Design review of an antibody Fv against acylphosphatase

The starting design was an antibody Fv modelled against a largely helical face of acylphosphatase.

Target sequence: MKHLNITVKGRVQGVSYRAATKAVADQLGVKGFIRNEPGGDVFIEAEGDKLSLEMFLEWCHEGPEHANVNLVESHEGELKNYRNFEIVKKSL

Starting design: VH: QVQLVQSGAEVKKPGASVKVSCKASGYTSTVYTDNWMRQAPGQGLEWMGWIFALIQSTTYADKFQGRVTFTLDTSISTAYMELSRLRSDDTAVYYCARLEPSEDTYKFYWGQGTLVTVSS VL: DVVMTQSPLSLPVTLGQPASISCRSSQSLVEGSEFSYLHWYLQKPGQSPQLLIYLVSNRYSGVPDRFSGSGSGTDFTLKISRVEAEDVGVYYCMQLERLRPTFGQGTKLEIK

This is the structural model for those sequences.
């Protein structure tokens, strides 16, 4: 089990990126969360085995049809043992 | 467990294209990569790239970029590798090999291989 | 790309004698742990490659205990304690970092 902190840059907000990413994460067994960041980036914490996380990163580079992903950055972090993959939204 | 059956041997002239098929049977999911390897006579194994079935994203090894295309028809559980502008040094056995994350050994499931001979 | 270099490339062995195959990677295969995605395959004549050892040292199901793997970082070794006739073929080390497998050149084991 590994933990990745991931930043996705490009036209990645307002294009169903978070919903599509949750669907992919659930199929891969990847746990964590995804949220939109101020400034237009998407931030993800992802936990899983090495192979599943590598497949998840391939998805992050691709994104859904209307997204335009320019850059995906990742680095390892400490395990937080998430039990599911959630979309984080602020009501504002 | 997955079994992979490839299309039969092919003989091609330089400049032609070849399309090799790889049909999966047994239990399958969309969480896998289908990898393509080749092996020239008397030589080692060479990775050509893969297709990730869940998202149908492709990655090609630099040597083959621009000459190879991988496709997947999920309705018939069949992957395809097409190599264009063939030359004599493309003569090799071509393998499909599947990698699934549900396997804790991280092993490939290999097809039987397809001999492609390119001769002038 | 990670380059895998095997030695020797040709390995004639007398039946019942030990054999040893070396594999060296151009980059360390340790990512903050001792766990490396380094596998050994045997390709018998006319067959597809078959898994012998996964994750450096784990024997795959059905692989005889005369096969063992070891190593870390950049240096890995496959050993056969007593070579048998069925062991003839080409041995490959393979690494699987970032979903990009690369193979050693192969070691052809033959009975002399």
């Amino acid at each position: 089990m590994k933990h990745l902190n991931i930043t996705v840059k490009g036209r990645v907000q307002g294009v169903s990126y978070r919903a599509a990413t949750k669907a992919v994460a659930d199929q891969l067994g990847v746990k964590g969360f995804i949220r939109n960041e101020p400034g237009g980036d998407v931030f993800i914490e992802a936990e899983g085995d090495k192979l599943s996380l590598e497949m998840f990163l391939e998805w992050c580079h691709e994104g859904p049809e209307h997204a335009n992903v320019n850059l995906v950055e990742s680095h390892e972090g400490e395990l937080k043992n998430y039990r599911n993959f959630e979309i984080v939204k602020k009501s504002l | 467990q997955v079994q992979l059956v490839q299309s039969g041997a092919e003989v091609k002239k330089p400049g032609a294209s070849v399309k090799v098929s790889c049909k999966a049977s047994g239990y399958t999911s969309t969480v896998y990569t289908d990898n393509w390897m080749r092996q020239a006579p008397g030589q080692g194994l060479e990775w050509m790239g893969w297709i990730f079935a869940l998202i149908q994203s492709t990655t090609y090894a630099d040597k083959f970029q621009g000459r190879v295309t991988f496709t997947l028809d999920t309705s018939i559980s069949t992957a395809y590798m097409e190599l264009s502008r063939l030359r004599s040094d493309d003569t090799a056995v071509y393998y499909c090999a599947r990698l699934e994350p549900s396997e804790d050994t991280y092993k490939f499931y290999w097809g039987q291989g397809t001999l492609v001979t390119v001769s002038s | 790309d990670v380059v895998m270099t095997q030695s020797p490339l040709s390995l004639p062995v007398t039946l019942g004698q030990p054999a040893s195959i070396s594999c060296r990677s151009s980059q360390s295969l340790v990512e903050g742990s001792e766990f490396s995605y380094l596998h050994w395959y045997l390709q018998k004549p006319g067959q597809s490659p078959q898994l012998l050892i996964y994750l450096v040292s784990n024997r795959y199901s059905g692989v005889p205990d005369r096969f063992s793997g070891s190593g870390s970082g950049t240096d890995f070794t496959l050993k056969i304690s007593r070579v048998e006739a069925e062991d003839v073929g080409v041995y490959y080390c393979m690494q699987l970092e970032r979903l990009r497998p690369t193979f050693g050149q192969g070691t052809k084991l033959e009975i002399k």

H: and L: mark the binder's heavy and light chains, and unprefixed residues belong to the target. Numbering is sequential along each chain. All structures were predicted, and each effect came from comparing computed interfaces rather than from measurement.

The heavy chain made mostly nonpolar contacts. Its CDR-H2 loop lay across Gln27, Leu28, Met55, Glu58, Trp59 and Glu62, while CDR-H1 touched Gln27 and CDR-H3 covered Leu51 and Met55. In the light chain, L:Glu31 and L:Glu97 formed salt bridges with Lys50, and L:Leu99 rested against Leu51, Glu54 and Met55.

1. The first variant carried two CDR-H2 swaps, H:p.Phe52Asn and H:p.Ser57Lys. The phenylalanine had rested on Met55, and the serine had grazed Glu62. Predicted binding was much weaker, and the starting sequence remained the working design. No reliable pose emerged, though trading an aromatic ring for a small amide plausibly removed useful nonpolar contact.

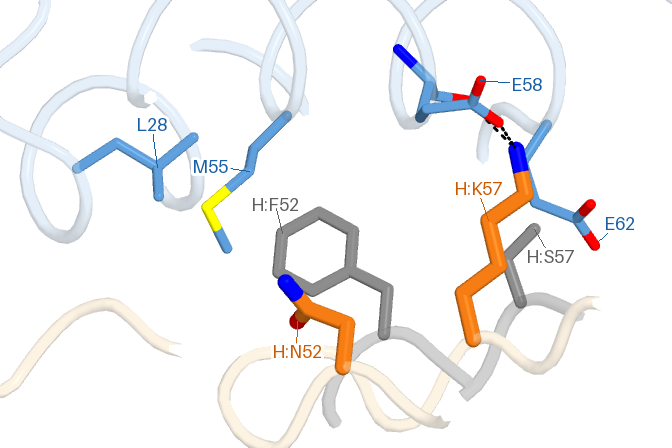
H:p.Phe52Asn and H:p.Ser57Lys, with old side chains gray, new ones orange, and target Leu28, Met55, Glu58 and Glu62 blue. Throughout, dashed lines are the polar contacts of just the one model drawn; the text goes by what most predictions agree on, which may be fewer bonds.

2. H:p.Val31Ile in CDR-H1 came with H:p.Pro101Leu in CDR-H3. The valine had touched Gln27, and the proline Leu51 and Met55. The modelled interaction got weaker, so neither swap was kept. The binder's placement was uncertain; the larger side chains may have fitted poorly, or the loop may have needed proline's rigidity.

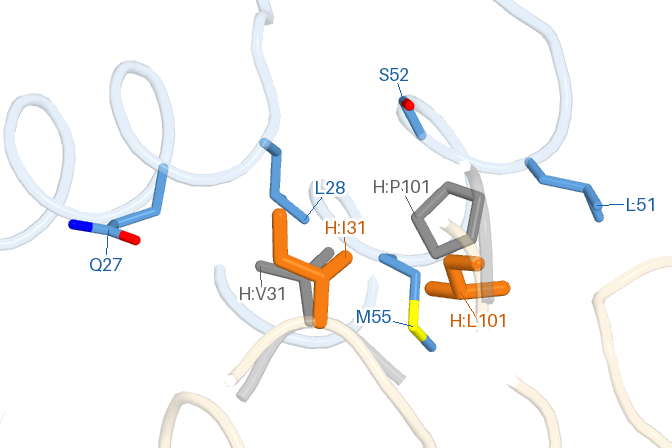
H:p.Val31Ile and H:p.Pro101Leu with Gln27, Leu28, Leu51 and Met55.

3. H:p.Thr33Met in CDR-H1 and H:p.Phe52Trp replaced a threonine that had brushed Met55 and the ring that lay against it. Predicted binding became much stronger, and this variant became the working design. H:Met33 packed against Met55, while H:Trp52 spanned Leu28, Met55, Glu58 and Trp59. L:Arg98 gained a salt bridge to Glu58 and contact with His61, although H:Pro101 left Leu51. Fuller coverage of the nonpolar patch probably helped, but the swaps' contributions could not be separated.

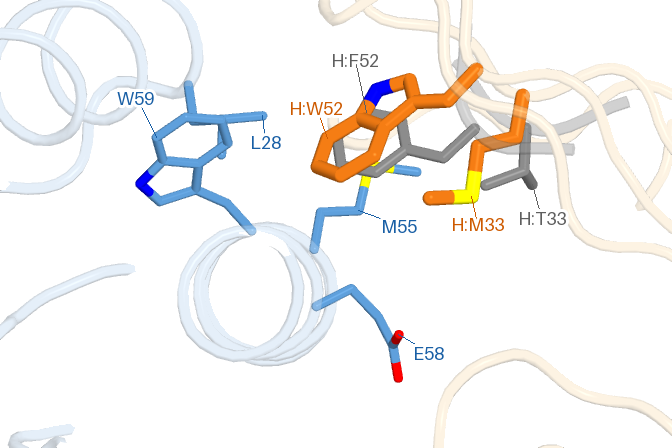
H:p.Thr33Met and H:p.Phe52Trp with Leu28, Met55, Glu58 and Trp59.

4. In CDR-L3, L:p.Arg98Asn replaced the arginine on Glu58 and His61, and L:p.Leu99Tyr the leucine on Glu54, Met55 and Glu58. The pair made the modelled interaction much weaker and was dropped. New contacts could not be assigned, but neutral asparagine could not have preserved the salt bridge, a possible contributor.

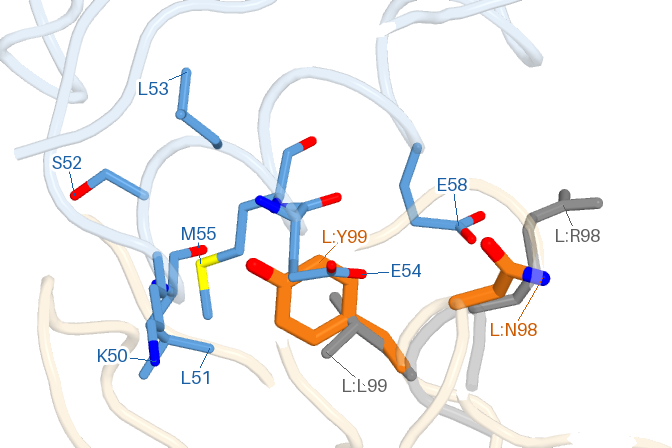
L:p.Arg98Asn and L:p.Leu99Tyr overlaid on the earlier pose, with Glu54, Met55 and Glu58.

5. H:p.Trp52Met was paired with L:p.Arg98Asn. The tryptophan had covered Leu28, Met55, Glu58 and Trp59, and the arginine Glu58 and His61. Predicted binding was far weaker than for the working design. There was no dependable pose, but a flexible methionine probably could not match the broad ring, and the arginine's charge was gone too.

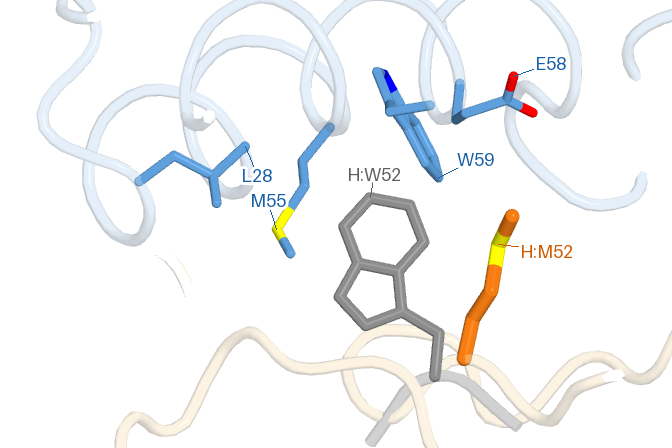
H:p.Trp52Met overlaid on the earlier pose, with Leu28, Met55, Glu58 and Trp59.

6. H:p.Ile55Tyr altered a CDR-H2 contact with Trp59 and Glu62, while H:p.Glu103Met altered a CDR-H3 residue with no regular target partner. The modelled interaction weakened sharply, and both swaps were discarded. The Fv could not be placed reliably; tyrosine may have been too bulky for the isoleucine's site.

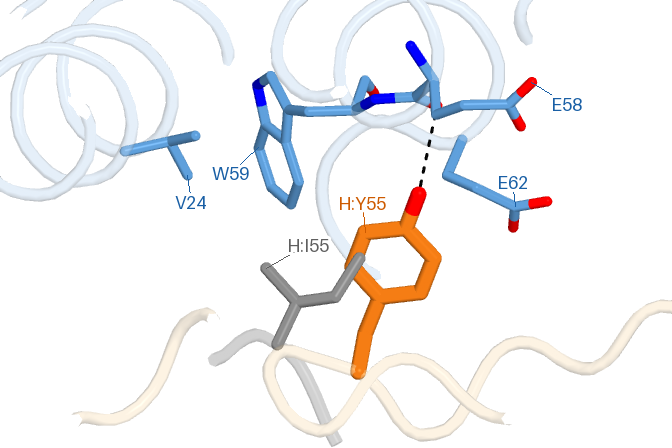
H:p.Ile55Tyr with Val24, Glu58, Trp59 and Glu62.

7. This variant combined H:p.Leu54Tyr in CDR-H2 with H:p.Asp104His in CDR-H3. The leucine had nestled against Val24, Gln27 and Leu28, and the aspartate had sat near the similarly charged Asp49. Much weaker predicted binding left the working design unchanged. The pose was unresolved, but any relief of repulsion was perhaps outweighed by a poor fit of either new ring.

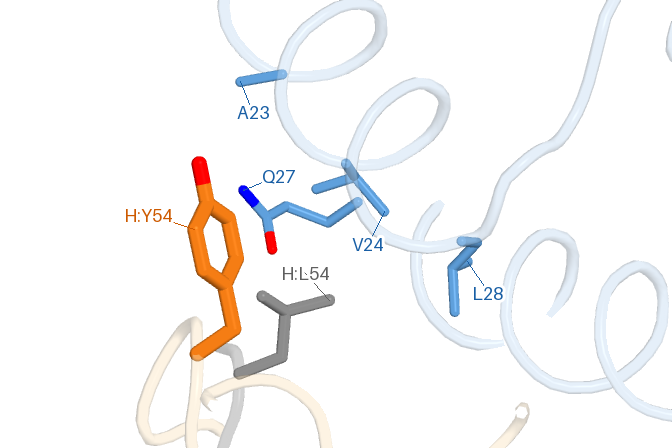
H:p.Leu54Tyr with Ala23, Val24, Gln27 and Leu28.

8. CDR-L1 received L:p.Glu31Asp and L:p.Phe35Asn. In the working design the glutamate no longer had a steady partner, and the phenylalanine lay against Lys2 and Lys50. The modelled interaction got stronger, and both swaps were carried forward. L:Asn35 touched Lys50 and hydrogen-bonded to it, and L:Leu55 also reached that lysine. L:Asp31 sat near Glu54, a potentially repulsive pairing. A polar partner may have suited Lys50 better, although neither swap was tested alone.

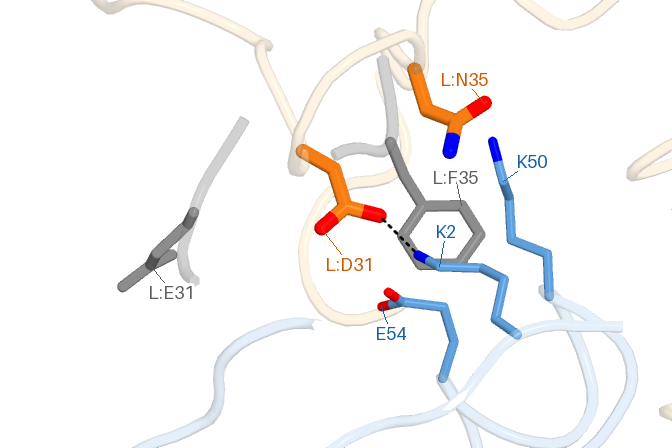
L:p.Glu31Asp and L:p.Phe35Asn with Lys2, Lys50 and Glu54.

9. H:p.Ile55Thr accompanied L:p.Leu99Tyr. The isoleucine had contacted Trp59 and Glu62, and the leucine Glu54, Met55 and Glu58. Predicted binding came out far weaker, and the variant was set aside. It gave no trustworthy pose. Both swaps introduced hydroxyl groups at sites that may have preferred purely aliphatic side chains.

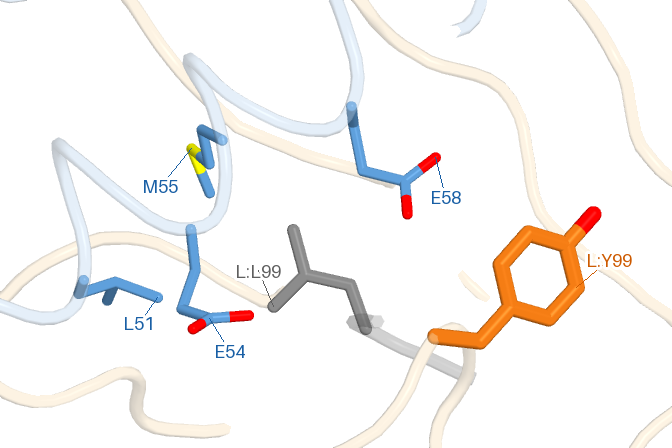
L:p.Leu99Tyr overlaid on the earlier pose, with Leu51, Glu54, Met55 and Glu58.

10. L:p.Tyr37Lys replaced a CDR-L1 tyrosine hydrogen-bonded to Glu54, and L:p.Leu99Trp the leucine on Glu54, Met55 and Glu58. The modelled interaction grew weaker, so the working design stood. L:Lys37 formed a salt bridge with Glu54, L:Trp99 added Leu51 and a hydrogen bond to the Glu54 backbone, and H:Trp50 settled against Glu58. However, H:Trp52 lost Leu28, and H:Leu99 lost Leu51 and Met55. The local gains apparently cost more valuable heavy-chain packing.

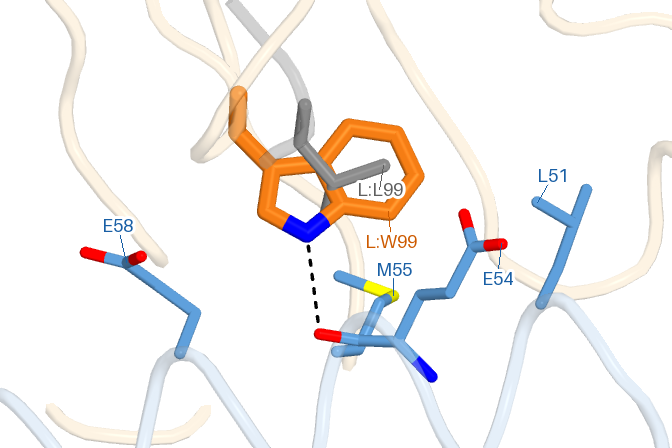
L:p.Leu99Trp with Leu51, Glu54, Met55 and Glu58.

11. Within CDR-H3, H:p.Pro101Gly changed the proline on Met55, and H:p.Glu103Pro a residue without lasting target contact. Predicted binding was much weaker, and neither was retained. H:Gly101 only skimmed Leu51, and H:Pro103 found no stable partner. H:Val31 moved from Gln27 to Met55 and H:Trp50 gained Glu58, but H:Leu99 lost Met55 and H:Asp104 lost a hydrogen bond to the Lys50 backbone. Relocating the proline probably reshaped the loop.

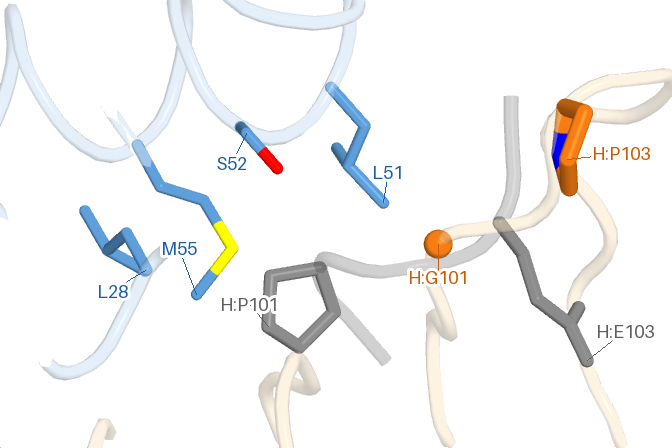
H:p.Pro101Gly and H:p.Glu103Pro with Leu28, Leu51, Ser52 and Met55.

12. H:p.Tyr106Phe in CDR-H3 was tried with L:p.Arg98Lys. The tyrosine had leaned on Leu51, and the arginine had engaged Glu58 and His61. The modelled interaction became far weaker, and both were dropped. H:Phe106 still met Leu51, but L:Lys98 merely brushed Glu54, and H:Asp104 lost its hold on Lys50 and Leu51. Positive charge alone seemed unable to replace arginine's reach and flat head group, though the missing tyrosine hydroxyl may also have mattered.

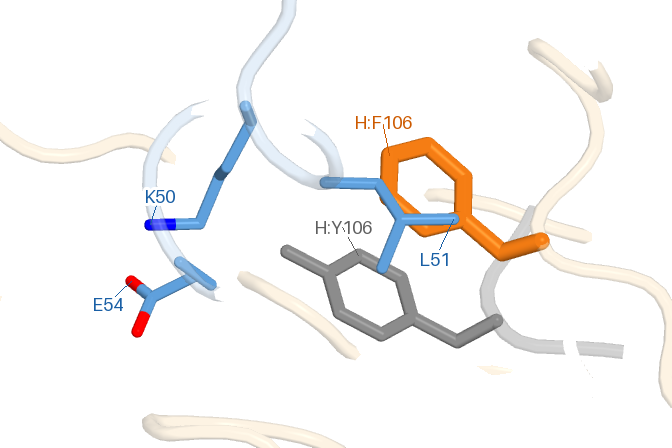
H:p.Tyr106Phe with Lys50, Leu51 and Glu54.

13. H:p.Trp50Tyr changed a CDR-H2 ring in glancing contact with Glu58, and H:p.Glu103Asp shortened a side chain with no consistent partner. The result was much weaker predicted binding, and the variant was discarded. No clear pose emerged, and the earlier contacts did not explain the loss.

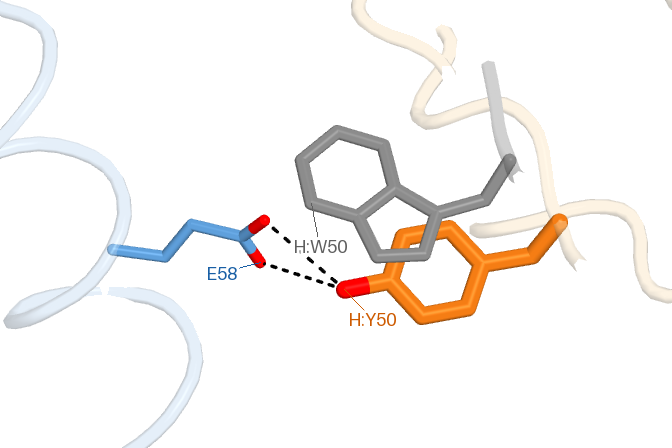
H:p.Trp50Tyr with Glu58.

14. L:p.Leu55Ile in CDR-L2 came with L:p.Arg100Thr in CDR-L3. The leucine had touched Lys50, and the arginine had formed a salt bridge with Glu58. The modelled interaction weakened greatly, leaving the working design in place. Neither new residue held a contact, and the binder shifted, separating H:Val31 from Leu28 and H:Leu99 from Met55 and breaking the H:Asp104 bond to Lys50. One or both original residues probably helped orient the Fv.

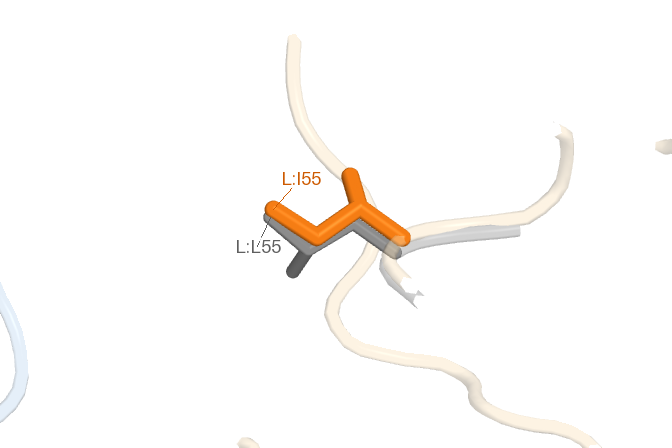
L:p.Leu55Ile with the old binder overlaid on the new pose and no target residue near enough to draw.

15. CDR-H3 received H:p.Glu100Asp and H:p.Asp104Glu. The glutamate had grazed Leu51 and Met55; the aspartate had lain against Asp49 and Lys50 and hydrogen-bonded to the backbone of Lys50 and Leu51. Predicted binding was weaker, so the pair was not kept. H:Asp100 only brushed Leu51, while H:Glu104 lost the backbone bonds yet stayed near Asp49. L:Asp31 also approached the like-charged Glu76, and L:Arg98 lost packing against Glu58. Those backbone bonds probably depended on aspartate's shorter length.

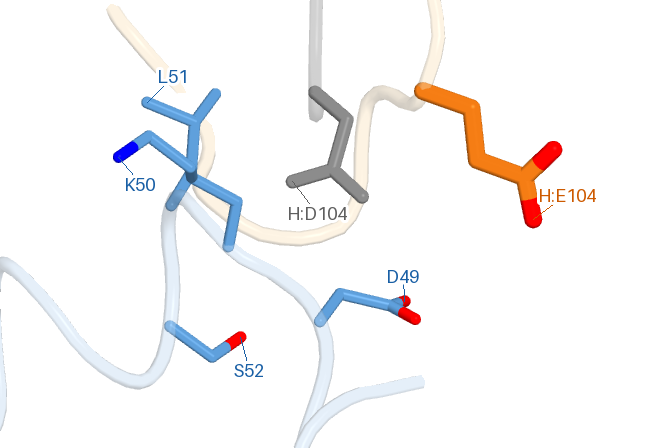
H:p.Asp104Glu with Asp49, Lys50, Leu51 and Ser52.

16. H:p.Val31Ile was combined with H:p.Leu99Glu in CDR-H3. The valine had met Gln27 and Leu28, and the leucine Leu51 and Met55. The modelled interaction got much weaker, and neither swap was adopted. The pose was uncertain, but putting a charge against two nonpolar residues was probably costly, and the isoleucine may have contributed.

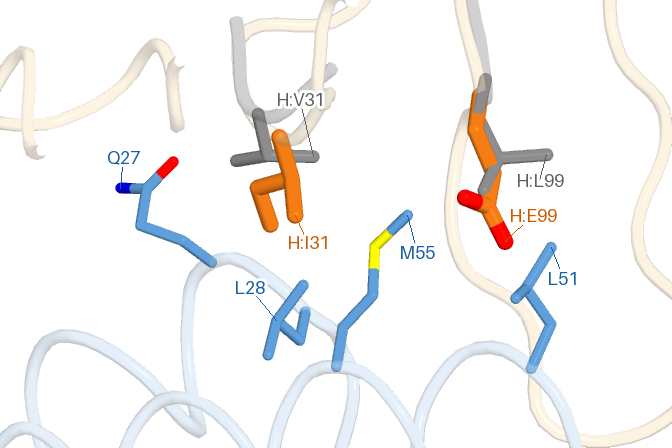
H:p.Val31Ile and H:p.Leu99Glu overlaid on the earlier pose, with Gln27, Leu28, Leu51 and Met55.

The best design overall was variant 8, carrying H:p.Thr33Met, H:p.Phe52Trp, L:p.Glu31Asp and L:p.Phe35Asn. Its predicted binding was much stronger than the starting design's, and its interface was modelled with moderate confidence.

Final design: VH: QVQLVQSGAEVKKPGASVKVSCKASGYTSTVYMDNWMRQAPGQGLEWMGWIWALIQSTTYADKFQGRVTFTLDTSISTAYMELSRLRSDDTAVYYCARLEPSEDTYKFYWGQGTLVTVSS VL: DVVMTQSPLSLPVTLGQPASISCRSSQSLVDGSENSYLHWYLQKPGQSPQLLIYLVSNRYSGVPDRFSGSGSGTDFTLKISRVEAEDVGVYYCMQLERLRPTFGQGTKLEIK

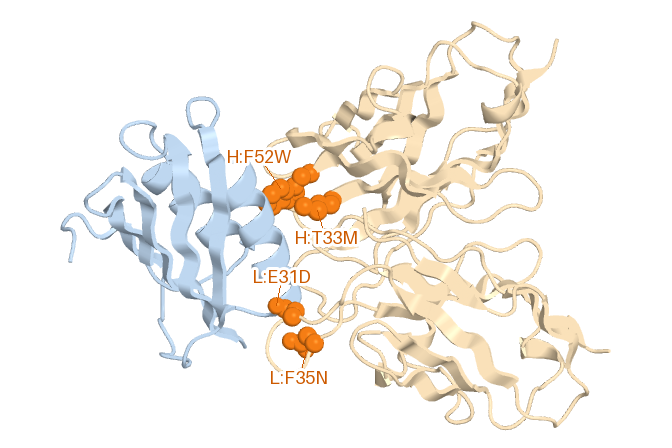
The final complex, with the target pale blue, the binder pale orange and side chains that differ from the start as orange spheres.

Because swaps always came in pairs, preferences at single positions remained inferences. The predictions favored broad nonpolar coverage of Leu28, Leu51, Met55 and Trp59. This came from a large aromatic at H:Trp52 together with H:Met33, supported by aliphatic H:Val31, H:Leu54, H:Ile55, H:Leu99 and L:Leu99 and the rings of H:Pro101 and H:Tyr106. Around that patch they favored well-fitted polar partners: L:Arg98 and L:Arg100 for Glu58, L:Tyr37 for Glu54, L:Asn35 for Lys50, and the short H:Asp104 for the backbone of Lys50 and Leu51, despite nearby Asp49.

The predictions disfavored variants that removed the aromatic ring over Met55, put polar or bulky groups at the aliphatic positions, moved the CDR-H3 proline or gave up either arginine. Even conservative pairs of swaps weakened the modelled interaction, and new contacts did not pay when heavy-chain packing on the nonpolar patch was lost with them.